# Shaping a Minibinder Against NinB

Our starting design is a 73-residue minibinder with three helices, and the model finds no reliable way to seat it on its target, the recombination protein NinB.

Target sequence: MANNKKHYIIDSLDKTKNVFKLAYLFATQLATNEAVEVIVRPAKAKRTLEQNSKMWAMLTDLSNQKQWVVNGVLQKITPTDWKDLLTASLHQEMRVAEGISGGIVLLGRRTSRMTVKEMSDLIELMHSFGAENGIKWSAREYDFIYWSEAA

Starting binder: MRRDLTPSERREVERVVAKARRMLRRLRKNGGGSPRALRGVSNLKISELAQVRSAAVREVLAEALEEVRREFA

Modelled complex:
């Protein structure tokens, strides 16, 4: 049991019942161990939430299907590591020396926020890179948008 | 670079550079998506190929692969 926090989005009225059913099940499960806070508030822009959800699903697909050499060792890297690596690769001046050290892209770089354009570019990069590497994307259309955040 | 490589180290550099060129040409012919996405894929692939264990080779290779990357751009 990893995450104590889930985001559920009602993006149309016909989804309300199903979203609350899923939220009820999760909140009930969580409440067996601790007090639970339920927050209902206006959602952020739908396009941003959809892109964020899609981005993390794709990063997870990469993490599960492709290894990367870090400091000379081929290994699985996390979705967050993939995000850092891919973001760095989009810079025109990404240096081969940094890639050769195997660590600078993964060791020192975090992006705390991305613009909509940056997210779109990253998603496009992942599609292109995945096509070259035989990645199977988790292609699903959801009636609602949700994701779990790591604590 | 500081000094000449051994013959074995020189062969390793040549092998990796040749592989990088072939890979980049293949990506150009088969690549989908925007020019930015193709550049990103090229950068990732060159970084992956540059993972070699010899420190002397890594120093020389960084310069050589940067030249290959510019050639492809």
């Amino acid at each position: 049991m990893a995450n104590n926090k889930k985001h559920y989005i009602i993006d149309s009225l016909d989804k309300t019942k199903n979203v609350f059913k899923l939220a009820y099940l999760f909140a009930t499960q969580l409440a067996t161990n601790e007090a639970v806070e339920v927050i209902v508030r206006p959602a952020k822009a739908k396009r941003t939430l959809e892109q964020n959800s899609k981005m993390w699903a794709m990063l997870t697909d990469l993490s599960n299907q492709k290894q990367w050499v870090v400091n000379g060792v081929l290994q699985k890297i996390t979705p967050t590591d993939w995000k850092d690596l891919l973001t760095a690769s989009l810079h025109q001046e990404m240096r081969v020396a940094e890639g050769i050290s195997g660590g600078i892209v993964l060791l020192g770089r975090r992006t705390s926020r991305m613009t909509v354009k940056e997210m779109s570019d990253l998603i496009e990069l992942m599609h292109s890179f995945g096509a070259e590497n035989g990645i199977k994307w988790s292609a699903r259309e959801y009636d609602f948008i949700y994701w779990s955040e790591a604590a | 670079m500081r000094r000449d490589l051994t013959p074995s180290e020189r062969r390793e550099v040549e092998r990796v550079v040749a592989k990088a060129r072939r890979m980049l040409r293949r990506l150009r012919k088969n690549g989908g998506g925007s020019p930015r996405a193709l550049r990103g894929v090229s950068n990732l692939k060159i970084s992956e190929l540059a993972q070699v264990r010899s420190a002397a080779v890594r120093e020389v290779l960084a310069e050589a692969l940067e030249e290959v990357r510019r050639e492809f751009a």

All structures and outcomes here come from computer predictions assessed at the interface, not from measurements. Each round makes substitutions in the baseline, the best binder so far.

## Round 1

What happens with Ser47Gln + Glu48Tyr + Arg58Phe, which lengthens a polar side chain in helix 2 and trades charges for aromatic rings in helices 2 and 3?

Prediction: The variant underperforms in silico. Neither it nor the starting design has a dependable placement on NinB, so contacts cannot explain the difference. We keep the starting design.

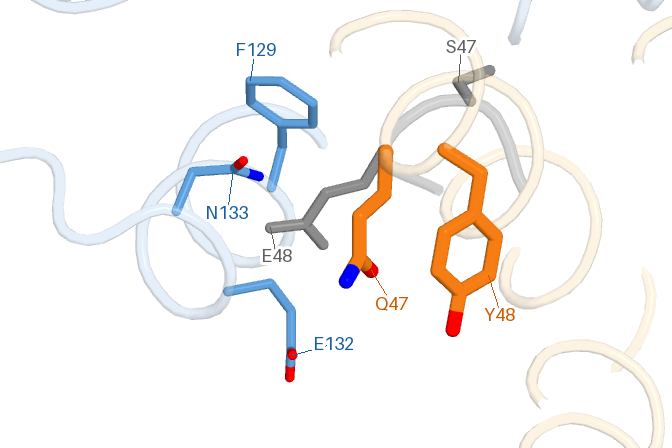
Ser47Gln + Glu48Tyr near target Phe129, Glu132 and Asn133, with the old binder laid onto the new pose; old side chains are gray, new ones orange and target residues blue. Here and below, any dashes link polar atoms that lie close in one sampled model; the discussion ignores those that don't recur across predictions.

## Round 2

How does the binder respond to Gln51Asp, a shorter, negatively charged side chain in helix 2?

Prediction: This substitution is predicted to impair binding. The pose is still uncertain, leaving us no interaction to blame, and the baseline stands.

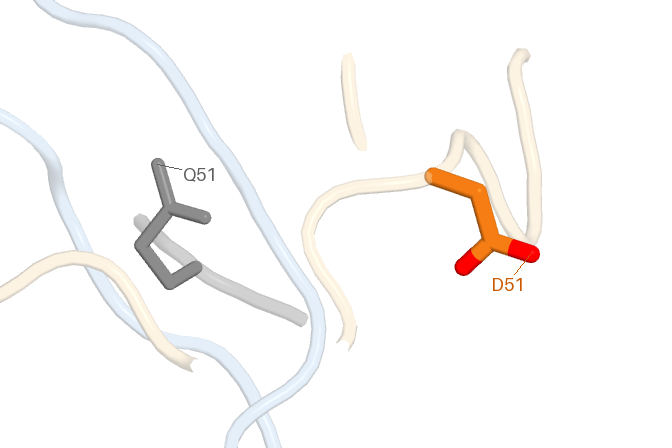
Gln51Asp, with the old binder laid onto the new pose and no target residue close enough to draw.

## Round 3

What about Leu27Met + Ser47Asp + Glu48Arg, which puts a flexible hydrophobic residue in helix 1 and neighboring opposite charges in helix 2?

Prediction: By the model, this variant is less likely to bind. It too lacks a trustworthy pose, so the cause is unclear. None of these substitutions is kept.

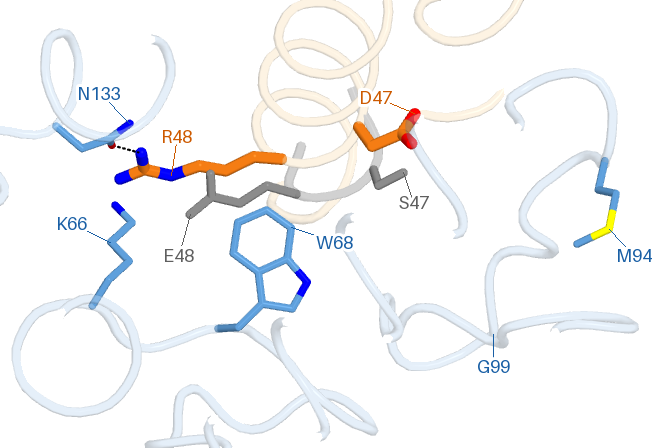
Glu48Arg + Ser47Asp with target Lys66, Trp68, Met94, Gly99 and Asn133.

## Round 4

What does Ser47Gln, in helix 2, do on its own?

Prediction: It is predicted to improve binding greatly, and it becomes the baseline. The previously unplaced binder now has a defined pose, in which its Gln47 hydrogen-bonds to target Ser89 and to the backbone of target Leu85.

Glutamine reaches farther than serine, and its amide can both donate and accept hydrogen bonds, which plausibly helps seat helix 2. The same substitution appears in round 1, so one or both of its companions there evidently cancel the benefit.

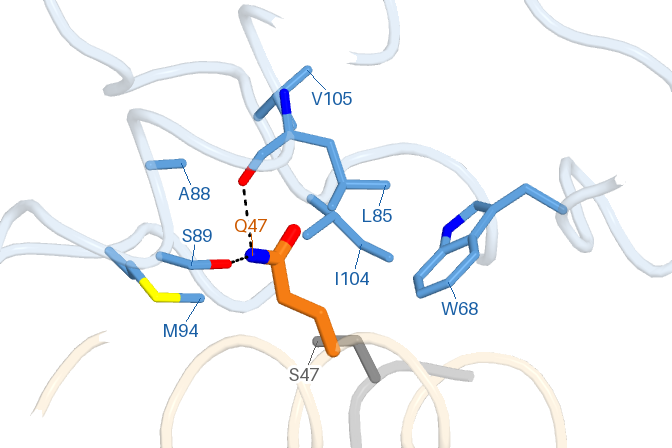
Ser47Gln with target Trp68, Leu85, Ser89 and their neighbors.

## Round 5

Where does Arg39Gly + Glu48Ser + Gln51Met take us, with all three substitutions in helix 2?

Prediction: The variant underperforms badly in silico and is set aside. In the baseline, binder Glu48 rests against target Trp68, binder Gln51 against target Val69, and binder Arg39 grazes target Ser89 and Gln92. The variant has no reliable pose. Serine may be too short to cover the tryptophan, and glycine may loosen the helix, but we cannot separate these effects.

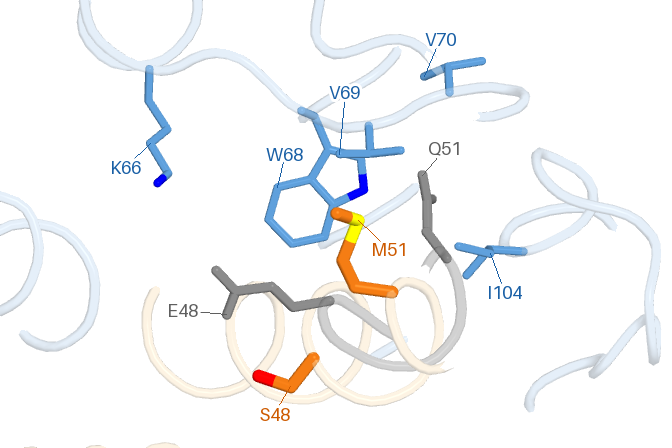
Gln51Met + Glu48Ser, laid onto the earlier design's pose, near target Lys66, Trp68 and Val69.

## Round 6

What follows from Ser42Arg, which adds a long, positive side chain to helix 2?

Prediction: Binding is predicted to be impaired, so serine stays. Neither residue makes a lasting target contact, yet the binder shifts. Its Leu27 gains packing on target Glu132, and its Ser34 gains hydrogen bonding to target Glu124. Meanwhile, binder Arg22 loses its packing and salt bridge with Glu132, and binder Met23 its backbone hydrogen bond to target Ser128. The cost appears indirect, arising from the altered pose.

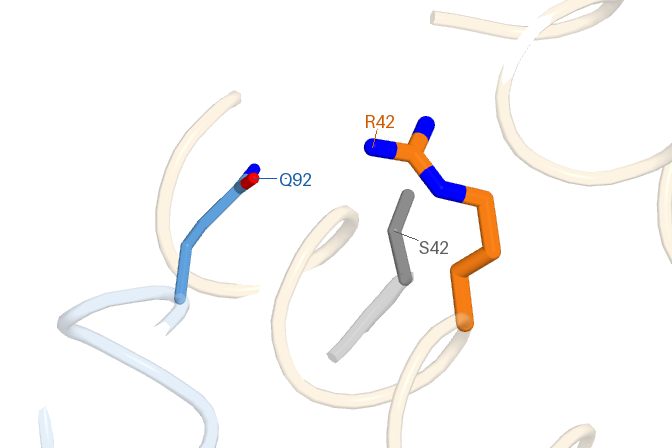
Ser42Arg beside target Gln92.

## Round 7

How does Arg22Asp + Glu48Ile + Gln51Ile fare, reversing a charge in helix 1 and making helix 2 more hydrophobic?

Prediction: This design is far less likely to bind, by the model, and we drop it. Binder Arg22 forms a salt bridge with target Glu132 in the baseline, where aspartate would probably be repelled. The branched isoleucines may also fit poorly against target Trp68 and Val69. With the pose now uncertain, no single substitution can take the blame.

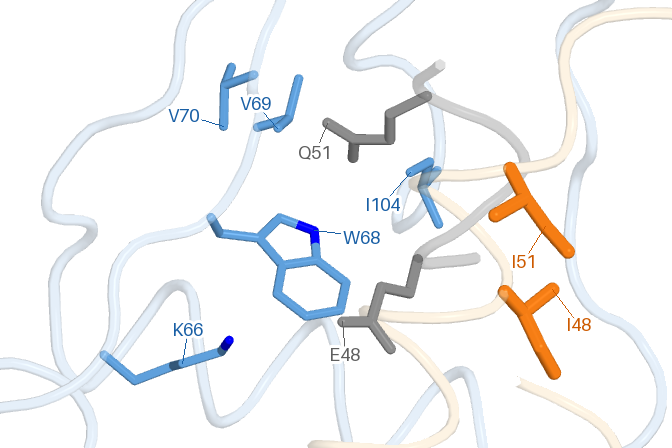
Gln51Ile + Glu48Ile, laid onto the earlier design's pose, near target Lys66, Trp68 and Val69.

## Round 8

What should we expect from Gly32Tyr + Arg36Asn + Leu44Ser, which enlarges a loop residue and shortens two side chains in helix 2?

Prediction: The combination is predicted to impair binding severely, and the baseline holds. There, binder Gly32 only brushes target Glu124, but binder Arg36 lies against target Leu90, Glu118 and Asp121, forming a salt bridge with the last. Binder Leu44 nestles among target Trp68, Leu85, Leu86 and Phe129. The variant cannot be placed with confidence, plausibly because it gives up both charge pairing and hydrophobic packing, though the bulkier loop could contribute.

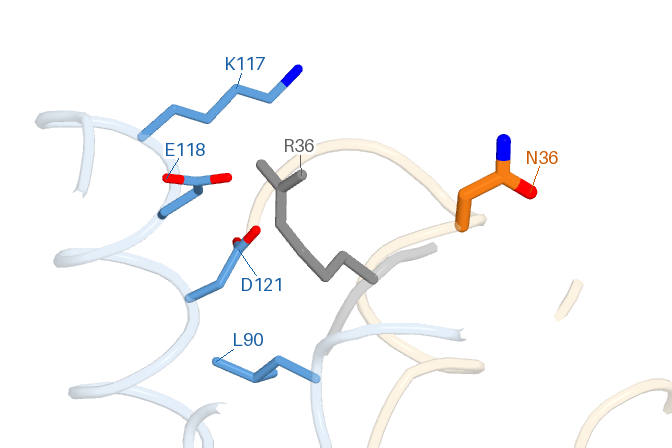
Arg36Asn, laid onto the earlier design's pose, with target Leu90, Lys117, Glu118 and Asp121.

## Round 9

What comes of Arg26Phe + Asn30Arg + Val52Thr, which moves an arginine one turn along helix 1, leaves a ring in its place and adds a hydroxyl to helix 2?

Prediction: The variant outperforms the baseline in silico, and all three substitutions carry forward. Binder Arg26 gives up a salt bridge with target Glu132 and a hydrogen bond to the backbone of target Ser128. Phe26 retains its packing on target Ser128 and Ala131 and extends it to His127. Where binder Asn30 has no stable partner, Arg30 forms a salt bridge with target Glu124 and both hydrogen-bonds to and leans on His127.

Binder Thr52 touches target Val69 more lightly than valine does. Elsewhere, binder Lys19 comes to rest on Glu132, while binder Gly33 loses its backbone hydrogen bond to Glu124. A closer match between helix 1 and this target helix probably explains the gain, although no substitution is tested alone.

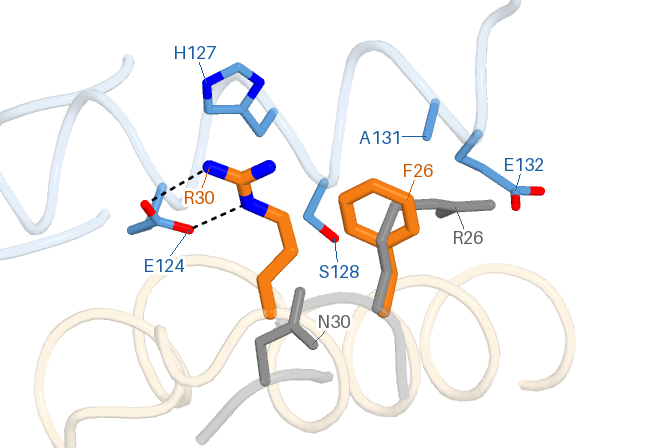
Arg26Phe + Asn30Arg with target Glu124, His127, Ser128, Ala131 and Glu132.

## Round 10

How does Ser42Arg behave in helix 2 of this new baseline?

Prediction: It underperforms by a wide margin in silico and is discarded. Position 42 again has no persistent contact before or after, and again the binder moves. Its Ala37 and Val41 settle against target Glu124 and Leu125, respectively, and its Lys45 pairs with target Glu132. Binder Lys19 loses its packing and Arg22 its salt bridge with that glutamate, while binder Met23 loses its backbone hydrogen bond to target Ser128. The new contacts apparently cannot replace those of helix 1.

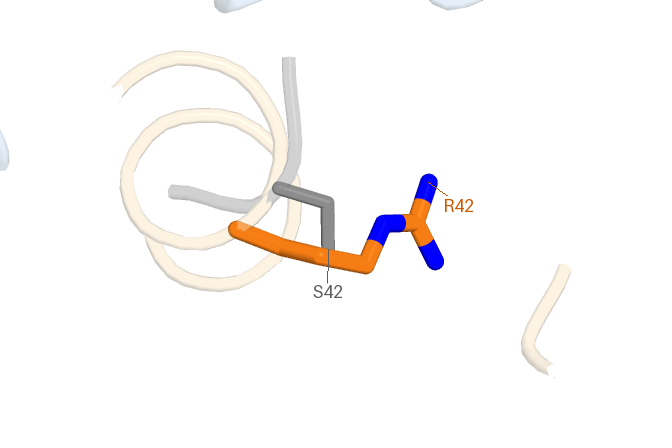
Ser42Arg, with no target residue near enough to show.

## Round 11

What is the effect of Ala64Gly, which removes a methyl group from helix 3?

Prediction: The model makes this variant less likely to bind, so alanine remains. Neither residue holds a contact with NinB, and the interface offers no explanation. Glycine's flexibility could destabilize the helix, but that is only a guess.

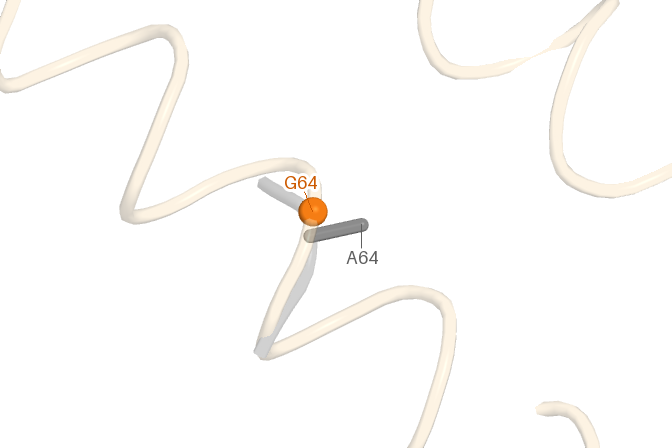
Ala64Gly, with no target residue within drawing range.

## Round 12

And Phe26Tyr + Lys45Leu, which adds a hydroxyl to the ring in helix 1 and removes a charge from helix 2?

Prediction: The pair is predicted to improve binding and joins the baseline. Binder Tyr26 covers target His127, Ser128 and Ala131 just as phenylalanine does, and position 45 has no regular partner either way, so the contacts do not explain the gain. Tyrosine may suit this partly polar patch, or removing Lys45 may discourage the alternative pose seen in round 10.

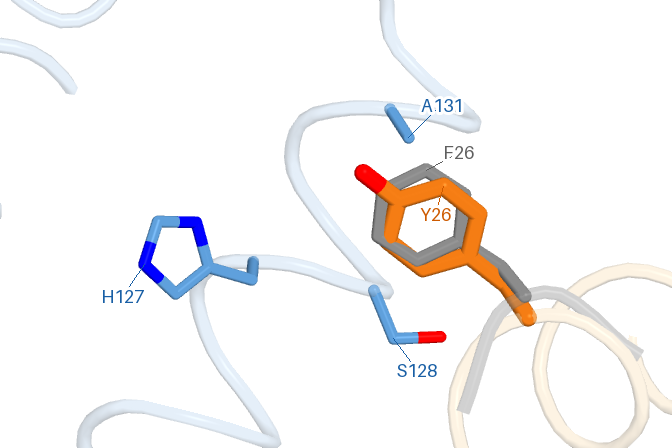
Phe26Tyr with target His127, Ser128 and Ala131.

## Round 13

What happens when Met23Phe + Leu27Ile + Asn43Lys reshapes two hydrophobic residues in helix 1 and adds a charge to helix 2?

Prediction: Binding becomes much less likely, by the model, and we keep the baseline. There, binder Met23 fits against target Ser128, Phe129 and Glu132, and binder Leu27 against target Glu124 and Ser128. Binder Asn43 hydrogen-bonds to the backbone of target Ser89 and also contacts target Gln92. The variant has no dependable pose. A rigid ring, a branch near the backbone or the missing amide could each spoil a close fit.

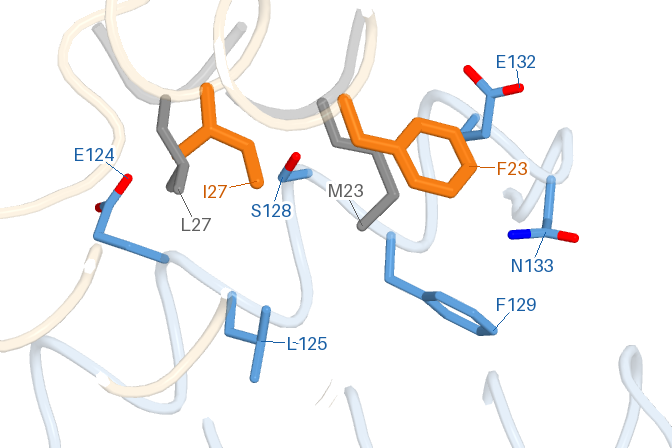
Met23Phe + Leu27Ile, laid onto the earlier design's pose, near target Glu124, Ser128, Phe129 and Glu132.

## Round 14

How does helix 2 take Leu44Lys + Gln47Ile, making one position charged and another hydrophobic?

Prediction: These substitutions are predicted to impair binding sharply and are not kept. The model can no longer seat the binder reliably. Lysine would bring a charge into the hydrophobic patch of target Trp68, Leu85, Leu86 and Phe129, which leucine occupies. Binder Gln47 only skims Trp68 and Leu85 in this baseline, but given round 4, its loss may matter too.

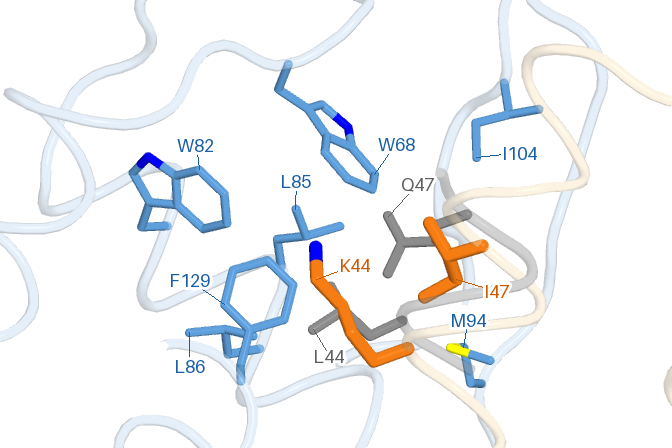
Leu44Lys + Gln47Ile with target Trp68, Leu85, Leu86, Phe129 and nearby residues.

## Round 15

What does the longer side chain of Ala37Met bring to helix 2?

Prediction: The variant underperforms in silico, and alanine is retained. Binder Ala37 sits just within reach of target Leu90, Asp121 and Leu125, whereas methionine presses on target Asp121, Glu124 and Leu125. The pose changes, and binder Arg22 gains packing on target Glu132. However, binder Arg30 and Arg36 lose their packing on target His127 and Glu118, respectively, and binder Ser34 loses its hydrogen bond to target Asp121. The added bulk seems to nudge neighbors out of place.

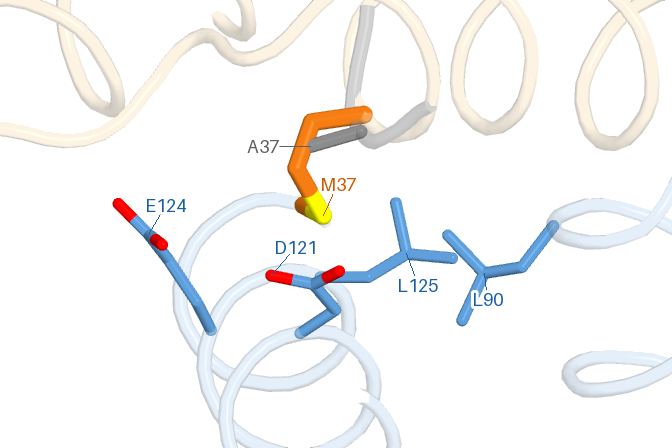
Ala37Met, with the old binder laid onto the new pose, near target Leu90, Asp121, Glu124 and Leu125.

## Round 16

What do we get from Ser42Arg + Ala56Glu + Ala64Gly, two familiar substitutions with a new negative charge in helix 3?

Prediction: Predicted binding is about unchanged, and the baseline stays. Unlike serine, binder Arg42 brushes target Gln92 and Glu93, while binder positions 56 and 64 remain without steady partners. Binder Gln51 gains hydrogen bonds to the backbone of target Asn71 and Gly72. These might offset the earlier penalties, though the contacts do not settle it. Evidently a substitution's cost depends on its context.

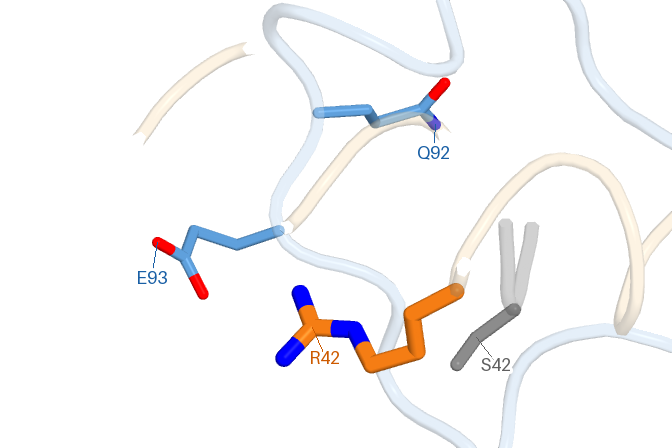
Ser42Arg with target Gln92 and Glu93.

## Round 17

What about Ile46Leu + Ala55Pro, which moves a side-chain branch in helix 2 and puts proline in helix 3?

Prediction: The variant roughly ties the baseline in silico and does not replace it. Binder Leu46 lightly meets target Met94 and Ile104, where isoleucine has no lasting contact, and position 55 stays unengaged. Binder Gln51 again bonds to the backbone of target Asn71 and Gly72, while binder Met23 loses its packing on target Ser128. The gains and the loss may balance.

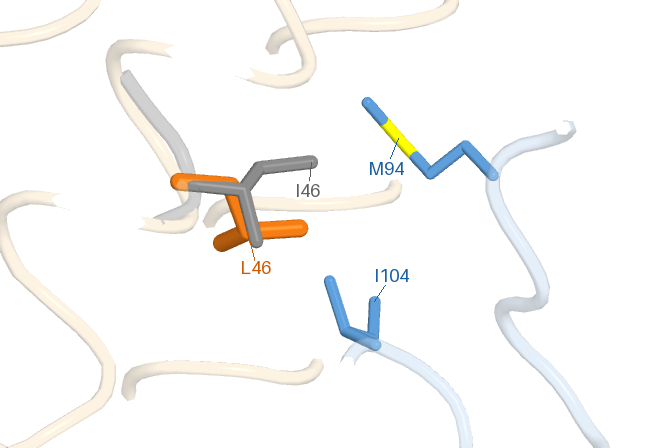
Ile46Leu with target Met94 and Ile104.

## Round 18

How does Tyr26Val + Leu44Gln compare, with a smaller residue in helix 1 and a more polar one in helix 2?

Prediction: It is far less likely to bind, by the model, and is not adopted. Binder Val26 still reaches target Ser128 but misses His127 and Ala131. Binder Gln44 keeps target Leu86 and Phe129 and adds a hydrogen bond to target Ser89, but loses Trp68 and Leu85. The salt bridge between binder Glu48 and target Lys66 also disappears. The new hydrogen bond seems poor compensation for reduced packing on both helices.

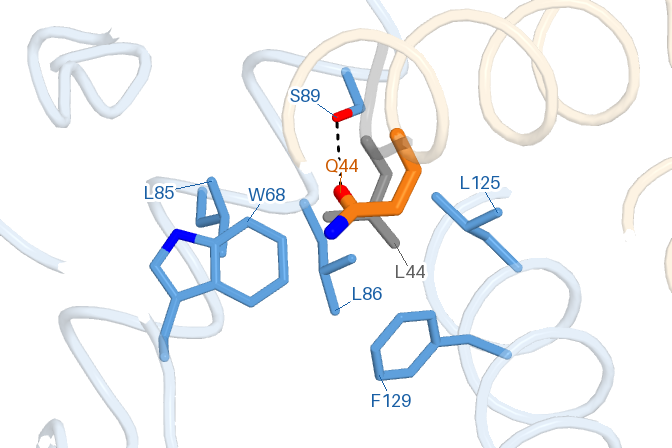
Leu44Gln with target Trp68, Leu85, Leu86, Ser89, Leu125 and Phe129.

## What NinB asks of a binder

The best design comes from round 12 and far outperforms the start in silico. It carries Arg26Tyr + Asn30Arg + Lys45Leu + Ser47Gln + Val52Thr, and its interface is predicted with confidence.

Final binder: MRRDLTPSERREVERVVAKARRMLRYLRKRGGGSPRALRGVSNLLIQELAQTRSAAVREVLAEALEEVRREFA

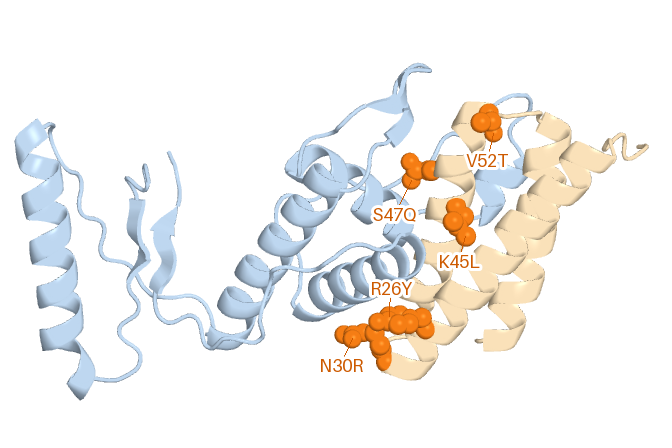
The whole final complex, with the target pale blue, the binder pale orange and side chains that differ from the start as orange spheres.

On binder helix 2, the predictions favor hydrophobic Leu44 against target Trp68, Leu85, Leu86 and Phe129, surrounded by polar residues. Glutamine at binder position 47 is the only substitution shown to help alone, although its final contacts are light. Binder Asn43 hydrogen-bonds to target Ser89, while binder Glu48 and Gln51 lie along target Lys66, Trp68 and Val69.

On helix 1, they favor hydrophobic Met23 and Leu27 and an aromatic ring at 26, gathered around target Ser128. Arginines at binder positions 22, 30 and 36 complement target Glu132, Glu124 and Asp121, respectively, supported by binder Lys19 and Ser34. Most of these preferences are inferred from contacts and grouped substitutions.

The predictions disfavor combinations that make binder position 44 polar or charged, shrink the ring at 26 or remove Arg22 or Arg36. They also favor keeping positions 37 and, in most contexts tried, 42 small, since larger side chains there can shift the pose and cost established contacts.